Edits to a nanobody against a SpoVT-AbrB domain-containing protein

The surface covered by the binder combined hydrophobic strand residues with loops rich in lysine and other polar side chains. It belonged to a SpoVT-AbrB domain-containing protein from a marine sediment metagenome. All structures and binding effects were computed, not measured.

Target sequence: MKFRILNKSGHTTMTLETPIKIKREFDKLQKQGFKALTKEGKEIKKAEEIPNTVEELVFGKDAKYSGKRGD

Starting nanobody: QVQLVETGGGLVQAGGSLRLSCVASGGTFRIYLMGWFRQAPGKERDFVAGINVEDGKTYYQDSVKGRFTISRDNAKNTVYLQMNSLKPEDTAVYYCKALLFLLDEDDGAYIVWGRGTLVTVSS

Modelled complex:
């Protein structure tokens, strides 16, 4: 499983091989305000909900300046 | 200030077609992905179609496969949703979503939503 995180100094990719590591890093990023997206842009709200077919998640934060916020 | 603006919604009879457009503007940015979501009254916002800009791959919800086509115009930062063979069940507010990078700032990627455009399909 790969996590792609963009941050102030650039682009970070983590490779996470175990469910424990995946859950730990997922929860850490959520606590920092990131939302996890699949390649098609679907949000994954819990690490336990990651489909087995998903190989990569991309993490981003909500913008303040666009129209309606998501739920 | 990046914004997404949807156009092309309206009233159409079942079996008809509509083409939605979503234009990203307001700054210097690079789009990572764009997609369409819809929300019918009393329901959660649901994925419809998406396009990944890195590899050009497209994705569709099963209920719209073969009827809807997502496409992109790189020169205009625009994504389209061609909706054919429309059904009353397709009635919803359609929202554009993008994950993008702001090139003027050293911040990470941002999720941006449009304001939505209403599609009504009458029987």
């Amino acid at each position: 499983m790969k996590f792609r995180i963009l941050n102030k100094s650039g682009h970070t990719t983590m490779t996470l091989e175990t469910p424990i590591k995946i859950k730990r890093e997922f929860d850490k990023l959520q606590k920092q305000g990131f939302k996890a997206l699949t390649k098609e842009g679907k949000e994954i709200k819990k690490a336990e909900e990651i489909p087995n077919t998903v190989e990569e998640l991309v993490f981003g934060k909500d913008a303040k300046y666009s129209g309606k916020r998501g739920d | 200030q990046v914004q997404l603006v949807e156009t092309g919604g309206g009233l159409v009879q079942a079996g008809g077609s509509l083409r939605l457009s979503c234009v990203a503007s307001g700054g210097t940015f690079r789009i990572y992905l764009m997609g369409w979501f819809r929300q019918a009254p009393g329901k959660e916002r649901d994925f419809v179609a998406g396009i990944n800009v890195e590899d050009g791959k497209t994705y569709y919800q099963d209920s719209v496969k073969g009827r809807f086509t997502i496409s992109r115009d790189n020169a205009k930062n625009t994504v389209y949703l061609q909706m054919n063979s429309l059904k009353p069940e397709d009635t919803a507010v359609y929202y554009c979503k993008a994950l993008l990078f702001l090139l003027d700032e050293d911040d990470g990627a941002y999720i941006v939503w449009g304001r939505g455009t209403l599609v009504t399909v009458s029987s």

Residues were numbered sequentially along each chain, not by an antibody scheme. The starting nanobody, which served as the first lead, had no reliably modelled placement on the target.

1. N52->A/F101->N/Y110->W left predicted binding about the same. The edits shortened one CDR2 side chain and, in CDR3, removed one aromatic ring and enlarged another. The binder still lacked a dependable pose, and the starting design was kept.

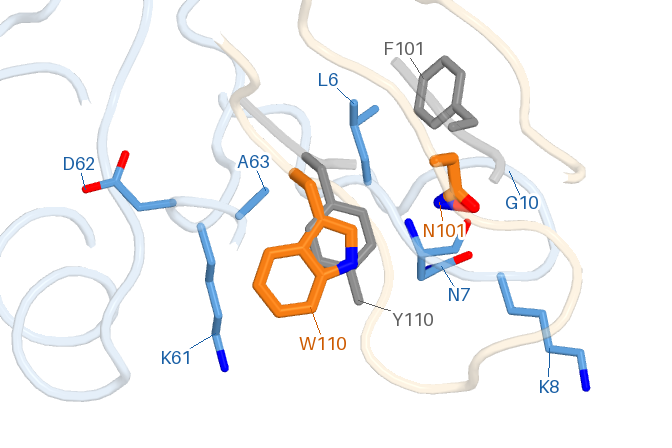
Binder edits Y110->W and F101->N near target L6, N7, K8 and A63, with old side chains gray, new ones orange and target residues blue. In every panel, a dashed line is a polar contact in that particular model; the text goes by what most predictions agree on, which may be fewer bonds.

2. F101->A/Y110->F/I111->N was predicted to bind worse and was dropped. It reduced hydrophobic bulk at two CDR3 positions and removed a hydroxyl from a third. With both poses uncertain, contacts could not explain the decline.

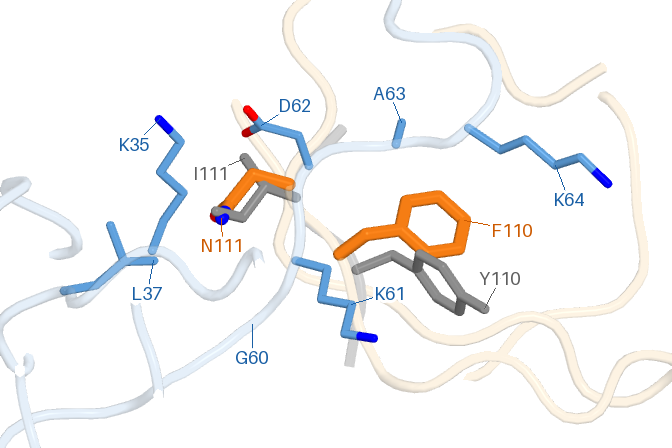
Binder edits I111->N and Y110->F near target K35, L37, K61 and A63.

3. L99->Y/A109->D/V112->A underperformed the starting design in silico. CDR3 gained a ring and a negative charge and lost a branched side chain, but the placement remained unresolved. None of these edits was retained.

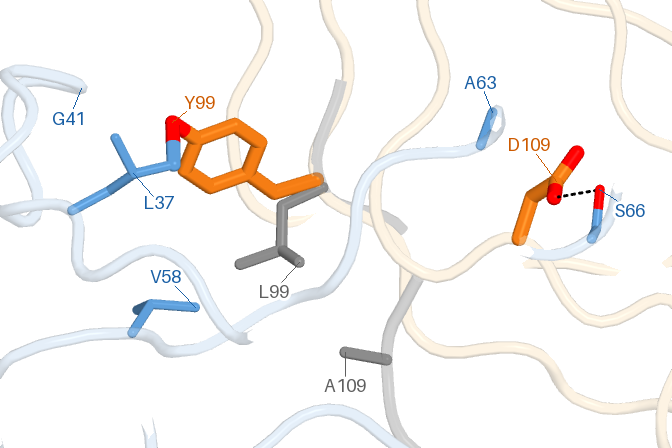
Binder edits A109->D and L99->Y near target L37, V58 and A63, with the old binder superposed on the new pose.

4. G108->P made the modelled interaction much stronger and became the current lead. A well-defined pose appeared, with the CDR3 proline resting against target I5 and F34. Its ring suited this hydrophobic pair, and replacing flexible glycine probably also restricted the loop to a shape that fitted the target.

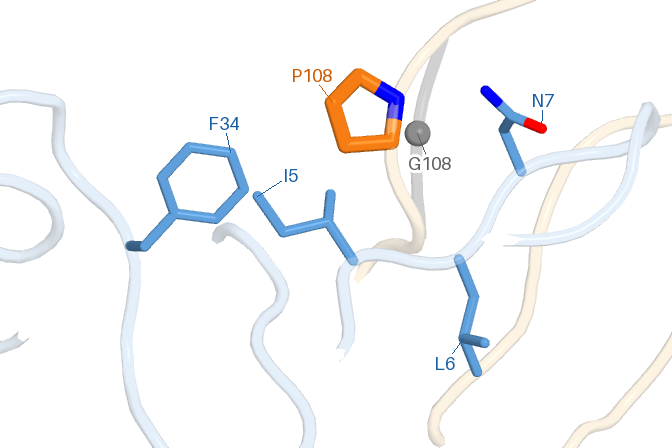
Binder edit G108->P beside target I5 and F34.

5. D104->L/P108->D was far inferior to the current lead by the score and was rejected. Binder D104 had only grazed target K8, whereas P108 had lain against I5 and F34; after the edits, the pose was again unreliable. Exchanging proline for a charge beside hydrophobic residues was the likelier cause, though it was not tested alone.

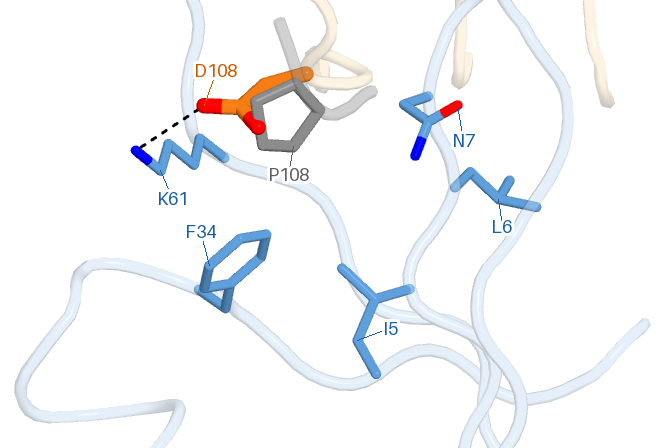
Binder edit P108->D near target I5, F34 and K61.

6. F101->E/E105->T/Y110->V was predicted to bind much better, and all three CDR3 edits were carried forward. Binder position 101 shifted its contact from target N7 and K8 to L6. T105 brushed target K8 as the glutamate had, and V110 kept the tyrosine's contact with target A63. Shedding two bulky rings may have let the loop settle, but the contacts did not account for so large a gain or single out an edit.

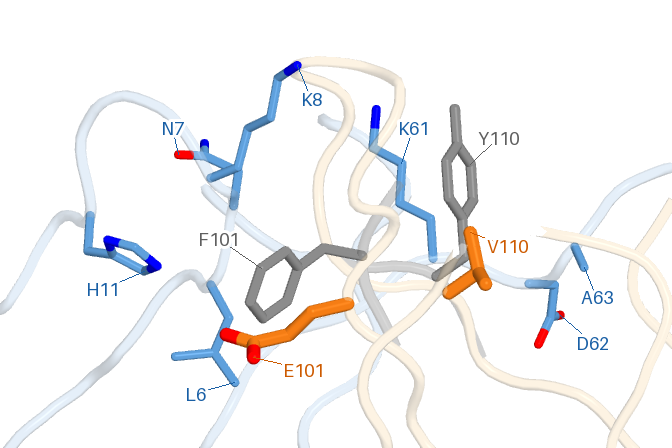
Binder edits F101->E and Y110->V near target L6, N7, K8 and A63.

7. L103->I/D106->G greatly weakened the modelled interaction. In CDR3, position 103 lost its light touch on target K8, and position 106 exchanged a hydrogen bond to target S9 for marginal contact with N7 and K8. A new contact between binder P108 and target K61 did not compensate, and the current lead stood.

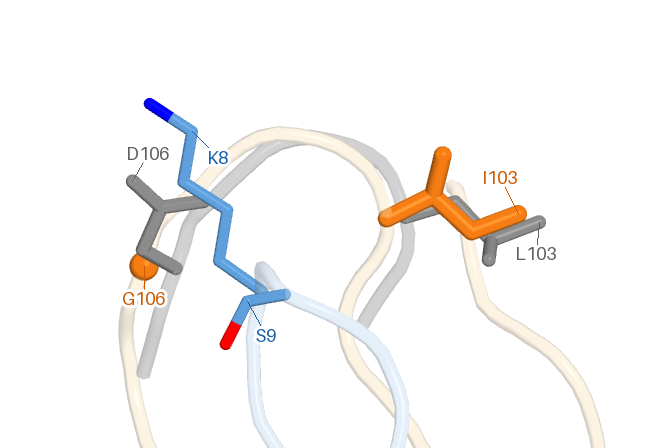
Binder edits D106->G and L103->I beside target K8 and S9.

8. L103->I alone was expected to hurt and was also discarded. Isoleucine skimmed target K8 much as leucine had, while binder Q1 lost contact with target Y65. Branching nearer the backbone may have disturbed the loop. The milder decline suggested that D106->G had added to the loss in trial 7.

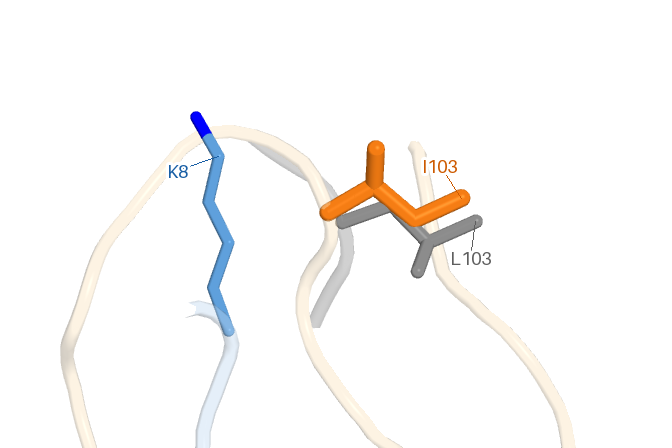
Binder edit L103->I beside target K8.

9. Y32->H/E101->I outperformed the current lead in silico and replaced it. In CDR1, H32 stayed against target L6 but gave up the tyrosine's hydrogen bond to R4 and contact with V58. I101 reached target N7 and K8 as well as L6. Binder D106 also gained a backbone hydrogen bond to target N7, and P108 gained contact with I5. An aliphatic side chain plausibly suited L6 better than a carboxylate, although neither edit was isolated.

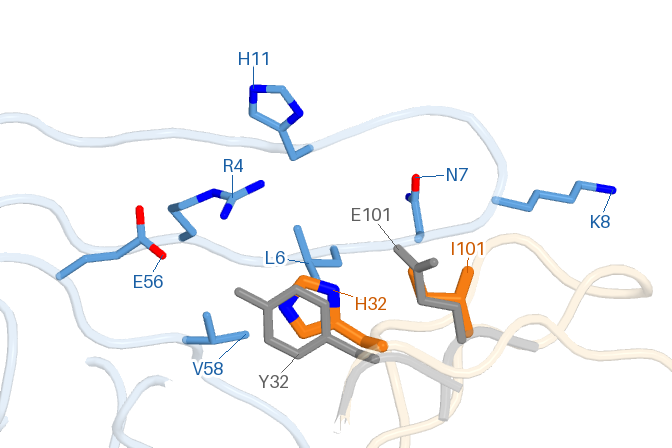
Binder edits Y32->H and E101->I near target R4, L6, N7, K8 and V58.

10. G50->S/Y59->G/V110->T was about level with the current lead by the score and was not adopted. In CDR2, S50 lay against target E40 and hydrogen-bonded to its backbone, where glycine had hardly reached, while position 59 lost its E40 contact. T110 still met target A63. Binder L33 gained contact with E40, and D55 and D106 formed salt bridges with target K39 and K8, respectively, but D106 lost its backbone bond to N7. Gains and losses apparently cancelled.

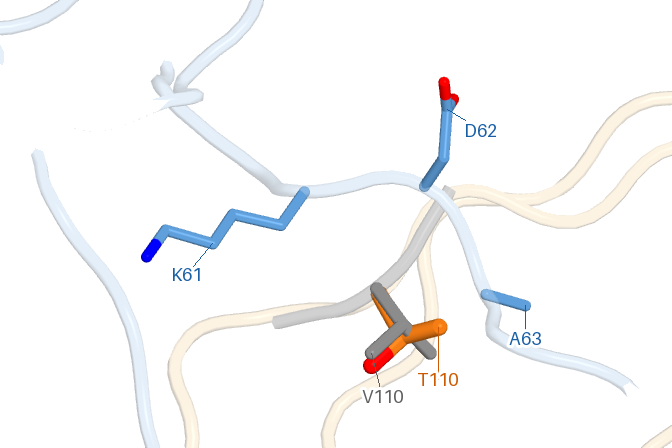
Binder edit V110->T beside target K61, D62 and A63.

11. I111->Q was predicted to bind worse, so isoleucine stayed. This CDR3 residue had nestled among target K35, L37, G60 and K61. Glutamine preserved the backbone hydrogen bonds with K61 and A63 and added a bond to D62, but of those four neighbours it packed against only L37. The extra polar bond seemed a poor exchange for nonpolar contact, to which lysine's long carbon chain can also contribute.

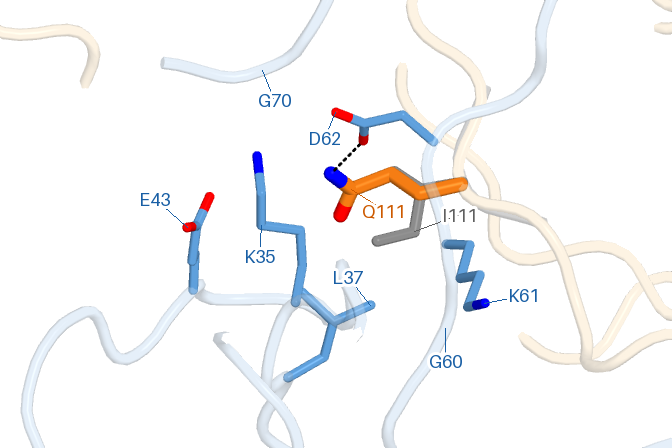
Binder edit I111->Q among target K35, L37, G60, K61 and D62.

12. D55->E produced no appreciable change in predicted binding and was not kept. The longer CDR2 side chain turned a glancing contact with target K39 into packing and a salt bridge, while binder W113 lost contact with target R69. The ion pair may have been worth little in competition with water.

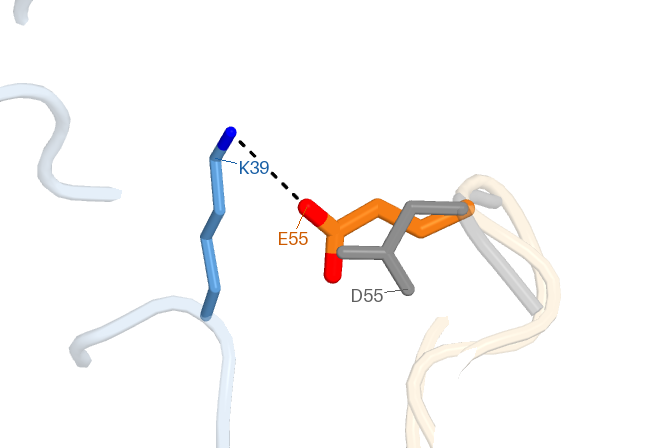
Binder edit D55->E beside target K39.

13. L33->I was expected neither to help nor to hurt, and the current lead remained. The CDR1 isoleucine touched target K39 in addition to G41. Elsewhere, binder K97 lost contact with target L37 and W113 with R69, possibly offsetting that gain.

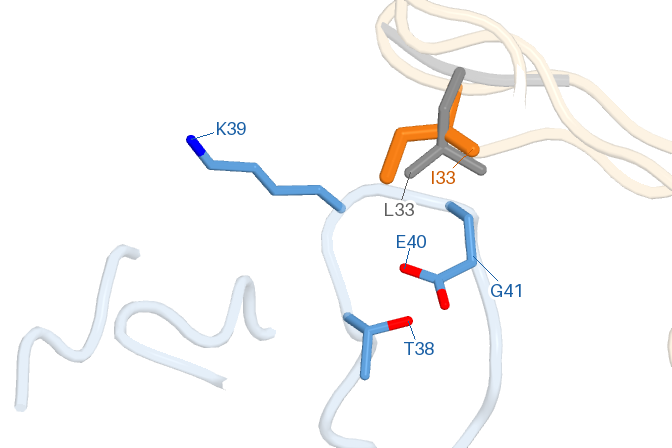
Binder edit L33->I near target K39, E40 and G41.

14. G50->D underperformed by a wide margin in silico and was rejected. Where glycine had scarcely met target E40, aspartate pressed against it and hydrogen-bonded to the G41 backbone. Binder N52 lost its bond to the target K39 backbone, and D106 its backbone bond to N7. Since serine had been tolerated in trial 10, alongside other edits, repulsion from E40 or greater bulk was a plausible cause.

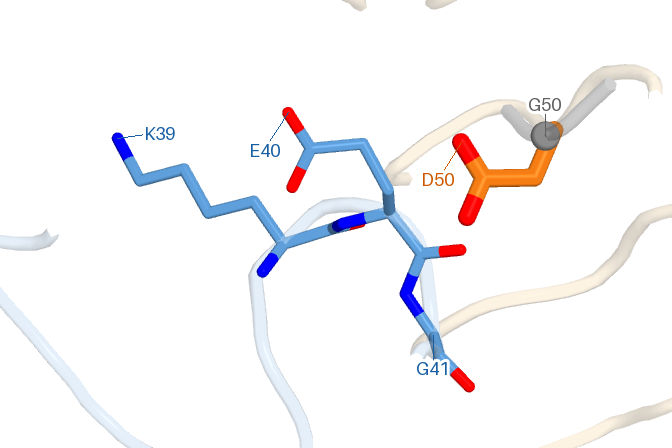
Binder edit G50->D near target K39, E40 and G41.

15. D104->Y/D106->Y left the modelled interaction essentially unchanged and was set aside. Position 104 still only grazed target K8. Y106 kept the backbone bond to target N7 and replaced the hydrogen bond to S9 with packing against K8 and S9; binder W113 lost its R69 contact. Aspartate thus seemed dispensable at 106, and the glycine of trial 7 may have suffered from flexibility or from having no side chain.

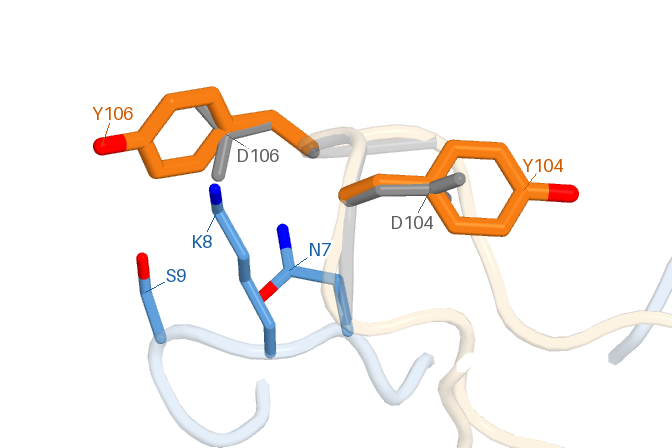
Binder edits D106->Y and D104->Y beside target N7, K8 and S9.

16. T105->D/I111->V was inferior by the score and was not carried forward. Position 105 remained at the fringe of target K8. The shorter V111 retained contact with target G60 and the backbone bond with K61, but lost packing against K35, L37 and K61 and the bond with A63. Binder Q1 and W113 also parted from target Y65 and R69, respectively. Poorer filling at 111 was the likelier explanation, consistent with trial 11.

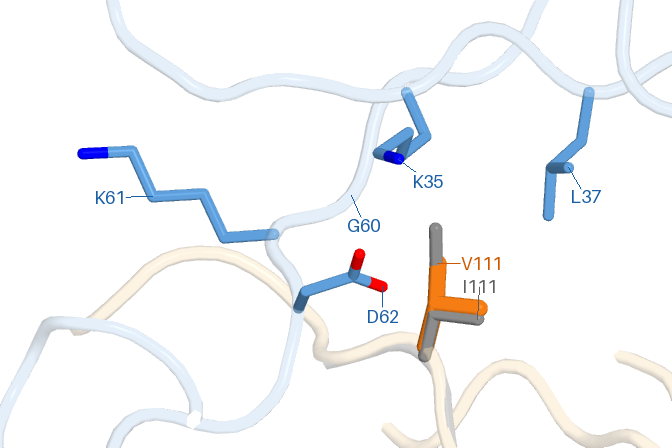
Binder edit I111->V among target K35, L37, G60 and K61.

17. Y59->R/A109->T was predicted to bind far worse and was discarded. Binder Y59 had rested on target E40, and A109 in CDR3 had touched L6 while pairing its backbone with those of L6 and K61. The variant could no longer be placed reliably. A branched threonine may have crowded this pairing, but an effect of the arginine could not be excluded.

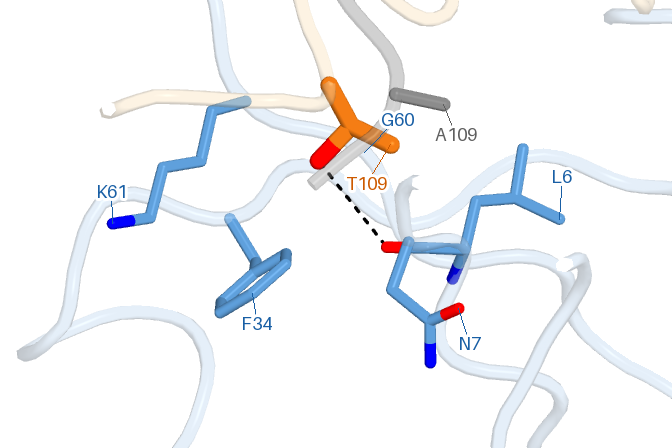
Binder edit A109->T near target L6, G60 and K61.

The best design came from trial 9 and carried Y32->H/F101->I/E105->T/G108->P/Y110->V relative to the start. It was predicted to bind far better than the starting nanobody, with a confidently modelled interface.

Final nanobody: QVQLVETGGGLVQAGGSLRLSCVASGGTFRIHLMGWFRQAPGKERDFVAGINVEDGKTYYQDSVKGRFTISRDNAKNTVYLQMNSLKPEDTAVYYCKALLILLDTDDPAVIVWGRGTLVTVSS

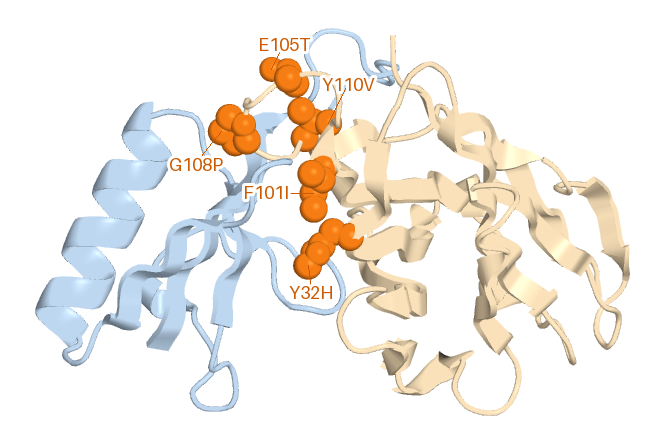
The final complex, with the target pale blue, the binder pale orange and side chains differing from the start as orange spheres.

Overall, the predictions favored a CDR3 that combined backbone hydrogen bonds with closely fitted nonpolar side chains. The best-supported choices, each tested by a single edit, were binder P108 against target I5 and F34, I111 among target K35, L37, G60 and K61, and leucine over isoleucine at 103 beside target K8. With less direct support, they favored a small A109 pairing with target L6 and K61, an aliphatic I101 over L6, N7 and K8, and a compact residue at 110 beside A63. Binder H32 covered target L6, L99 met L37 and V58, and CDR2 and the framework contacted the target's K39 to K42 loop.

The predictions disfavored glycine at binder 108, a polar or shorter side chain at 111, and aspartate at 50 beside target E40. Glycine at 106, aspartate at 108 and larger residues at 109 were also suspect, although they were tested only with other edits. Added salt bridges to target K8 and K39 brought no net predicted gain.